Mutating a nanobody against an IS200/IS605 family transposase

The target is an IS200/IS605 family transposase from the Terrabacteria group: MRMMKNSHQVYELGYHIIFCTKYRHKVLDGDVAVACRNSIAETCAAYGWGLEEIEVMPDQVHMFVTVSPQTAPAEIARTVKSISAVRIFTQFPKLKGRKFWGSGLWSPSTYFGSVGHISEETVRRYIQTQKERT

The starting nanobody, numbered sequentially rather than by an antibody scheme, is: QVQLVESGGGLVQAGGSLRLSCAASGSISNLKQIGWYRQAPGKQREVVATSVGADTTGYADSVKGRFTISRDNDKNTVDLQMNNLKPEDTADYYCRATLKLSDGSYEIYWGQGTQVTVSS

Predicted structure:
Amino acid sequence: MRMMKNSHQVYELGYHIIFCTKYRHKVLDGDVAVACRNSIAETCAAYGWGLEEIEVMPDQVHMFVTVSPQTAPAEIARTVKSISAVRIFTQFPKLKGRKFWGSGLWSPSTYFGSVGHISEETVRRYIQTQKERT
Amino acid sequence: QVQLVESGGGLVQAGGSLRLSCAASGSISNLKQIGWYRQAPGKQREVVATSVGADTTGYADSVKGRFTISRDNDKNTVDLQMNNLKPEDTADYYCRATLKLSDGSYEIYWGQGTQVTVSS
């Protein structure tokens, strides 16, 4: 990853942030995926975080965010996961009752990549540690 | 390699409207995000509205419902329609774009800005 510079010598840090649905339920499709993307984009805008790329797959979210050095990536993840879960369960209440009874939308863990590109192998191992429930 | 040129700023009365335009030129084939940011005097620069990928937009809470970002891929422009303007919207407004390079890294470009002043 190239160091991000502008004409005023202000530096931003880039983070890959990846997280999965609880139990890896494949629920992020159609209108749910749209609600997820929009919630995350609006949250990032509201908090001043530069959402540069987002991909929503059926059981996971991949995002790349740029922020000032003072912002911890764990704060970004915690915030976007919390807000998106509330909005999604509000807009799709049957989802909570059927798939996420007694739990949140997201697995509690999050993958963070701090610089450059993401290792597909490392991400695959993170995803595999997110256990499914039968 | 990417040039961003803003236009449309000016002085407007509270309750009024302005339309900002950002023209992007150069090597823009891998543009991942483009959007509008603003900085009021003595304040930190903040996100106003972003367009990410083909169909995802984000708005700061303070402008949601009043501002609309739109993108014209044929003209390579991104516009910000600002309605019901308030004195608190007074700021320098900047266009910003992010490109993903062939090595997977990201490069950020800023325009020079356009001033918006909203009088009460």

All structures and outcomes here are computed predictions, and none has been measured in the laboratory.

The first variant carries Y106S in CDR3, where the binder's tyrosine hydrogen-bonds to target E53 and rests against F64. The model says Y106S weakens the interface, so the starting design remains the current lead. No reliable binding pose emerges. Serine is probably too short to reach either partner of the aromatic side chain.

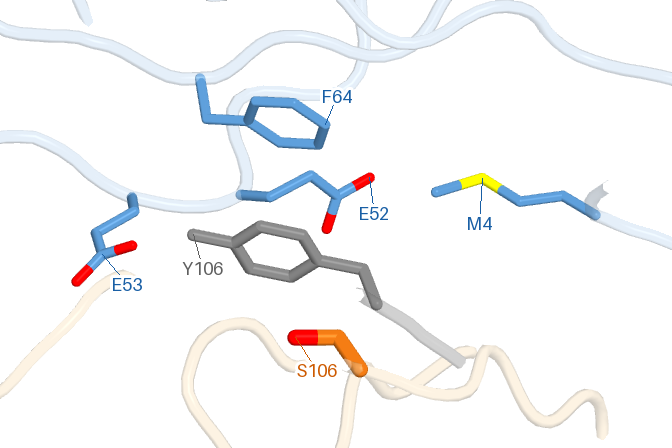
Y106S is laid onto the earlier pose near target M4, E52, E53 and F64, with the old side chain gray, the new one orange and target residues blue. In every panel, a dashed line is a polar contact in that particular model; the text follows the consensus of the predictions, so the two can differ.

L101M changes a CDR3 leucine that has no consistent contact with the target. Its predicted effect is to leave affinity about the same, and it is not kept. Methionine finds no steady partner either, which suggests that this side chain contributes little to the interface.

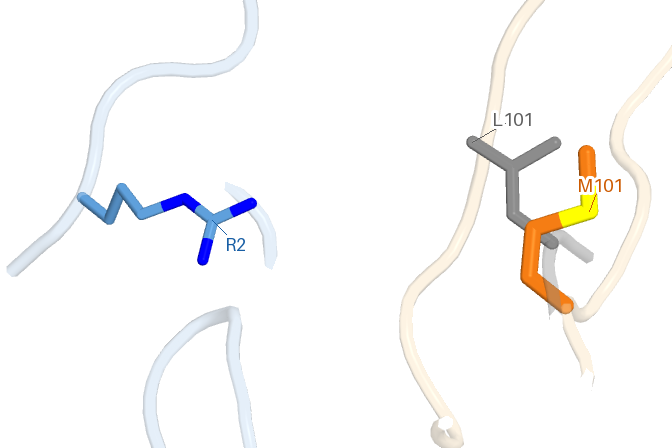
L101M is shown with target R2.

G58D replaces a CDR2 glycine that grazes A41, E42 and A45 on a target helix. On the prediction, I'd call G58D a heavy loser for binding. The model cannot place this variant with confidence. Aspartate likely crowds the helix while bringing a negative charge close to target E42.

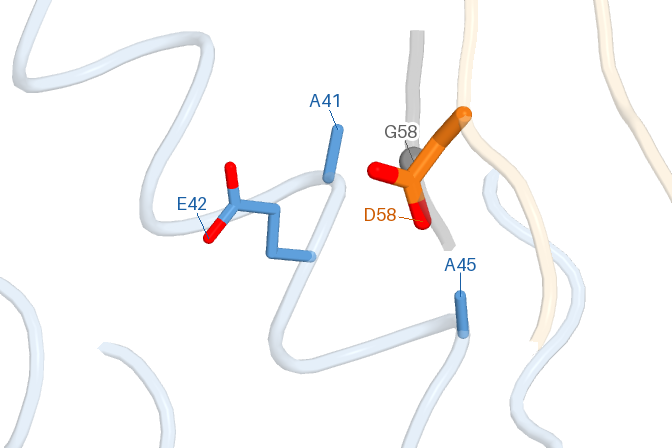
G58D is shown with target A41, E42 and A45.

R96H/Y106F alters two CDR3 residues. Binder R96 forms salt bridges with target E12 and E52 and a hydrogen bond to T66, while Y106 meets target E53 and F64. By the model's reckoning, this variant is a far weaker binder than the current lead, and its pose is uncertain. Histidine is shorter than arginine and mostly uncharged, and phenylalanine lacks the hydroxyl, so either mutation could cost polar contacts.

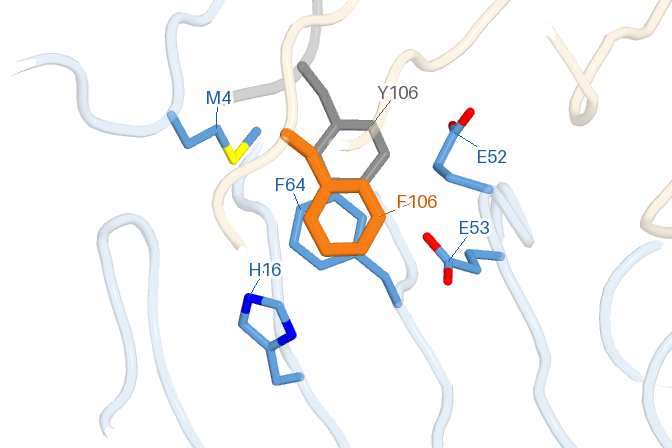
Y106F is shown with target M4, H16, E52, E53 and F64.

V52L enlarges a CDR2 valine that lies against L51 and E53 on a target strand. The model says V52L leaves the interface about as strong as before, and valine stays. Leucine spreads along target L51, E52, E53 and I54. There seems to be room for a larger residue, although the extra contact brings no evident gain.

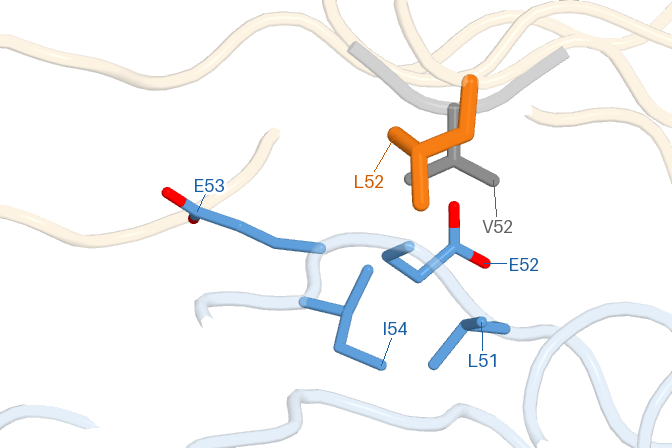
V52L is shown with target L51, E52, E53 and I54.

S105G removes a CDR3 side chain that leans on target M1. The mutation leaves computed affinity essentially unchanged and is not adopted. Glycine makes no lasting contact, so the touch on the target's presumably flexible terminus appears dispensable.

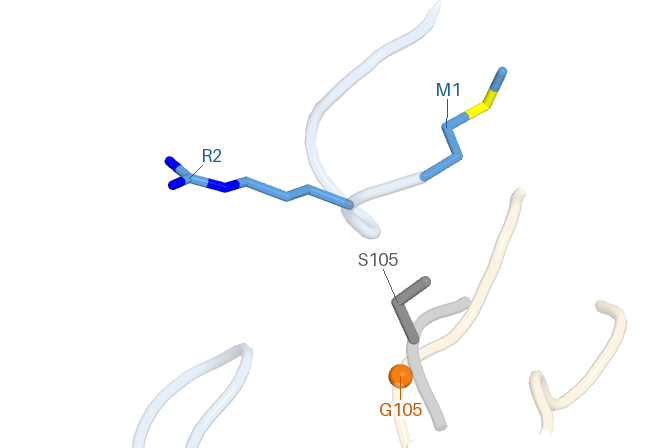
S105G is shown with target M1 and R2.

V52P/D55I changes the CDR2 valine beside target L51 and E53, together with an aspartate that forms a salt bridge to target R37. I'd call this pair a predicted loser by a wide margin. No dependable pose is found. Isoleucine cannot pair with a charge, and proline may distort the binder's backbone, but their effects cannot be separated here.

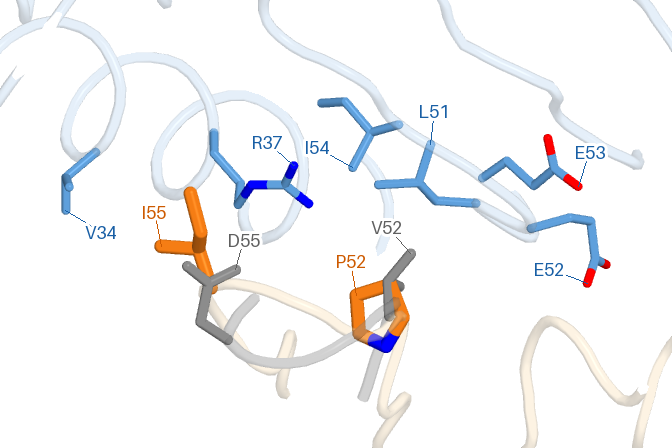
V52P/D55I is shown with target V34, R37 and L51 to I54.

K100R/G104L lies in CDR3, where K100 makes a salt bridge with target E53 and G104 has no regular partner. The model rates this variant a weaker binder than the current lead. Arginine preserves the salt bridge, and leucine only brushes target V115, G116 and I118. These contacts do not explain the loss, though the loop may need the flexibility of glycine.

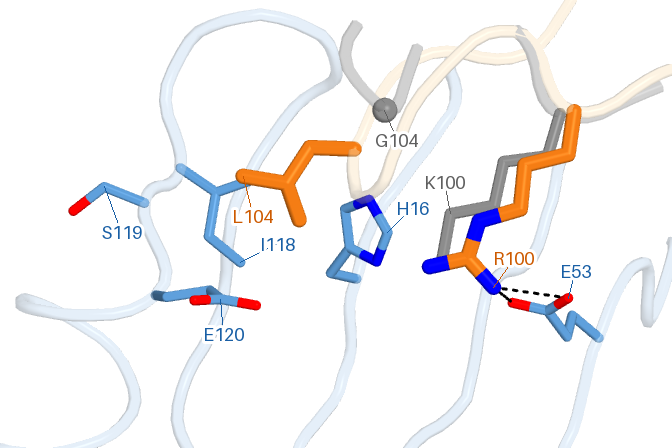
K100R/G104L is shown near target H16, E53 and I118 to E120, with the old binder laid onto the new pose.

V52Y/T57L replaces the valine against target L51 and E53 and a CDR2 threonine that skims target A41 and E42. The model says the pair greatly strengthens the interface, and it becomes the current lead. Binder Y52 packs against target A41, L51, E52 and I54 and hydrogen-bonds to the L51 backbone, while L57 still only skims the helix. Binder T56 gains a hydrogen bond to target R37, and R96 loses its bond to target T66. A tyrosine spanning helix and strand is a plausible explanation, but neither mutation is tested alone.

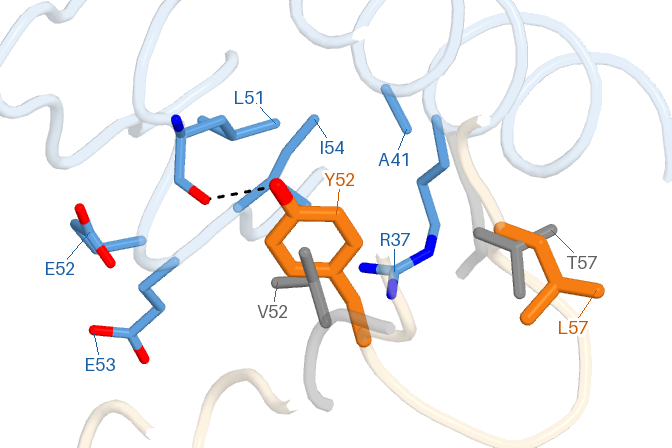
V52Y/T57L is shown with target R37, A41 and L51 to I54.

L57Y changes the newly installed leucine, which has only glancing contact with target A41 and E42. The mutation raises predicted affinity and joins Y52 in the current lead. The backbone of Y57 hydrogen-bonds to target N38, as does that of binder D55, which also pairs with target R37. Binder Y52 loses its packing against target E52. Because the new bonds to N38 use the binder's backbone, the tyrosine may help indirectly, by adjusting how CDR2 sits.

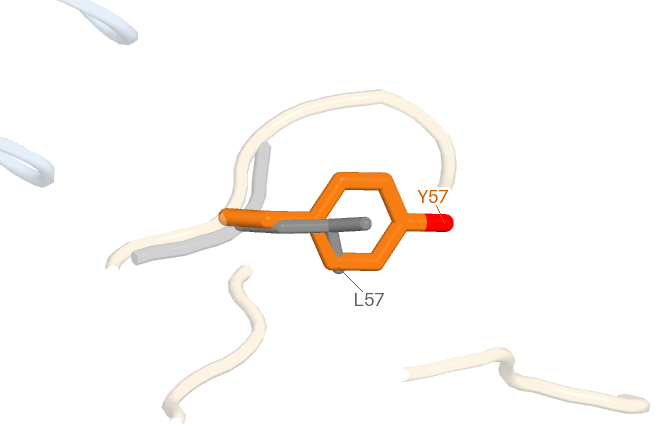
L57Y is shown with no target residue close enough to be drawn.

Y52V/G58A changes the tyrosine that contacts target A41, L51 and I54, along with the glycine next to the target helix. Going by the model, I'd call it a severe loser for binding. The pose shifts: V52 returns to target L51 and E53, A58 presses on target A41, and D55 loses its backbone bond to target N38. Both the loss of the ring and the addition of a methyl group in a tight space may contribute.

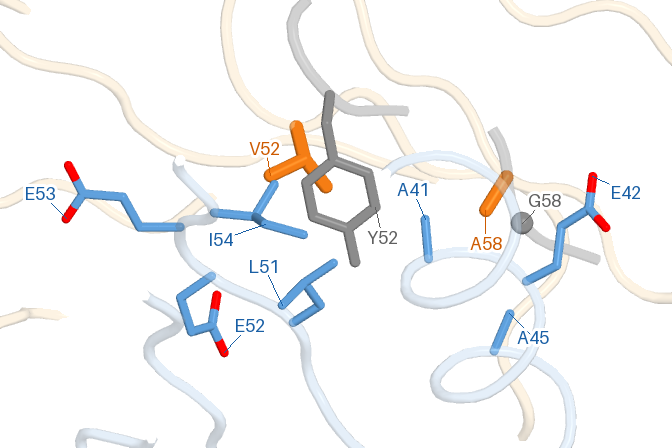
Y52V/G58A is shown with target A41, E42, A45 and L51 to I54.

D55E/G58D lengthens the aspartate that engages target R37 and N38 and replaces the glycine near target A41, E42 and A45. By the model's reckoning, this variant binds far more weakly than the current lead. It has no well-defined pose. G58D alone is very damaging in the starting design and could account for this result, so little can be concluded about D55E.

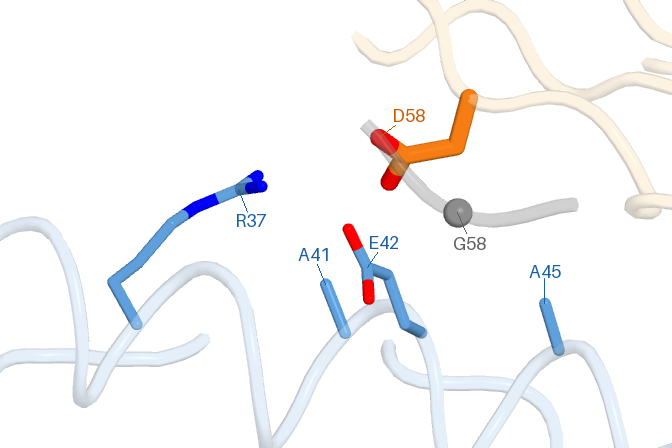
G58D is shown with target R37, A41, E42 and A45.

K100R/D103S alters the lysine paired with target E53 and a CDR3 aspartate whose backbone hydrogen-bonds to target H117. The model says the interface keeps about the same strength, and the current lead stands. Both contacts survive a shift in pose, as is reasonable for a conserved charge and a backbone bond. The apparent tolerance of arginine hints that G104L is the costly half of K100R/G104L, although the backgrounds differ.

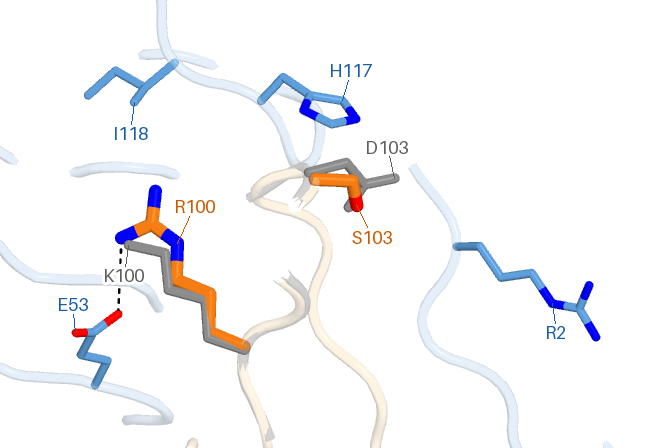
K100R/D103S is shown with target R2, E53, H117 and I118.

Q33L/Y59F spans two loops. In CDR1, Q33 hydrogen-bonds to the backbone of target L51 and lies against E52, while in CDR2, Y59 lightly touches target E42, A45 and A46. The pair leaves expected affinity roughly unchanged and is not carried forward. In a shifted pose, L33 keeps the packing but not the hydrogen bond, and F59 touches the same helix residues. Binder R96 regains its links to target E12 and T66, while D55 loses its bond to target N38, so gains and losses may cancel.

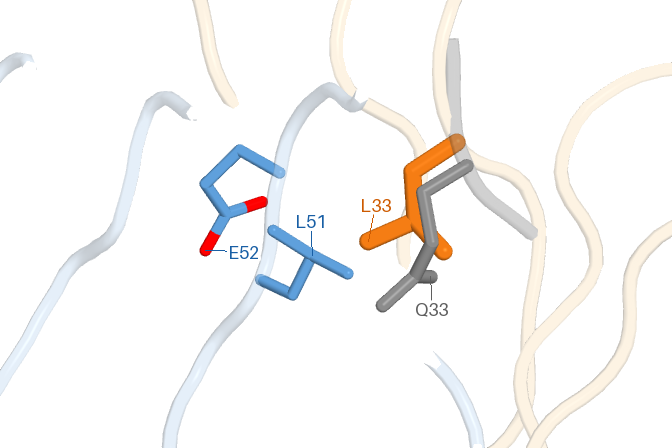
Q33L is shown with target L51 and E52.

Q33M changes only that glutamine, with its contacts to target L51 and E52. I'd call Q33M a predicted winner for binding, and it becomes the current lead. M33 packs against target E52, and their backbones share a hydrogen bond. Binder V47 gains packing against target G48, R96 recovers target E12 and T66, and D55 loses its bond to target N38. The R96 contacts also return with Q33L/Y59F, so they are unlikely to be the whole reason. Unbranched, flexible methionine may let the two backbones meet more comfortably.

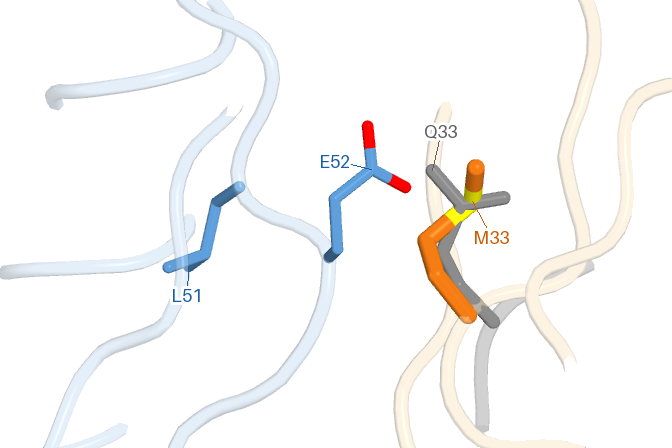
Q33M is shown with target L51 and E52.

The best design overall carries Q33M/V52Y/T57Y, has a confidently modelled interface and is predicted to bind far better than the starting nanobody: QVQLVESGGGLVQAGGSLRLSCAASGSISNLKMIGWYRQAPGKQREVVATSYGADTYGYADSVKGRFTISRDNDKNTVDLQMNNLKPEDTADYYCRATLKLSDGSYEIYWGQGTQVTVSS

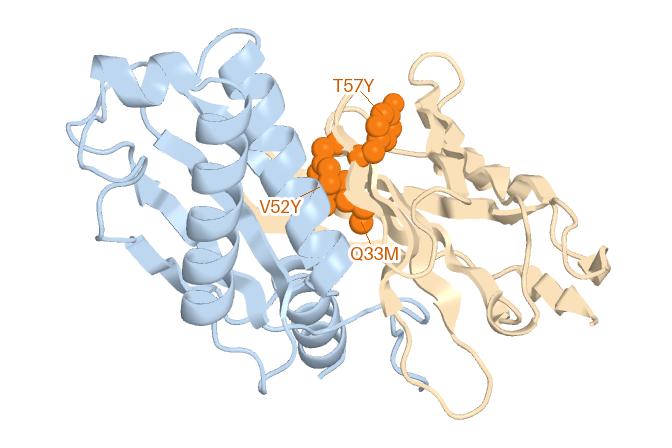
The final complex is shown with the target pale blue, the binder pale orange and the side chains that differ from the start as orange spheres.

Against this target, the predictions favor a binder that meets the acidic residues E12, E52 and E53 with positive charges and hydrogen-bond donors. Binder K32, R96 and K100 supply the charges, with arginine apparently acceptable at 100. T98 and Y106 supply hydroxyls, and the Y106 ring also covers target F64. Along the target strand from L51 to I54, the favored design has methionine at binder position 33 and tyrosine at 52, each combining packing with a hydrogen bond to the target backbone. Toward the target helix, it has D55 and T56 to hold target R37, tyrosine at 57 and glycine at 58.

The predictions argue most directly against aspartate at binder position 58 and serine at 106. With less certainty, because these mutations come in pairs, they also discourage removing the charge at 55 or 96, placing proline or restoring valine at 52, and putting alanine at 58 or leucine at 104.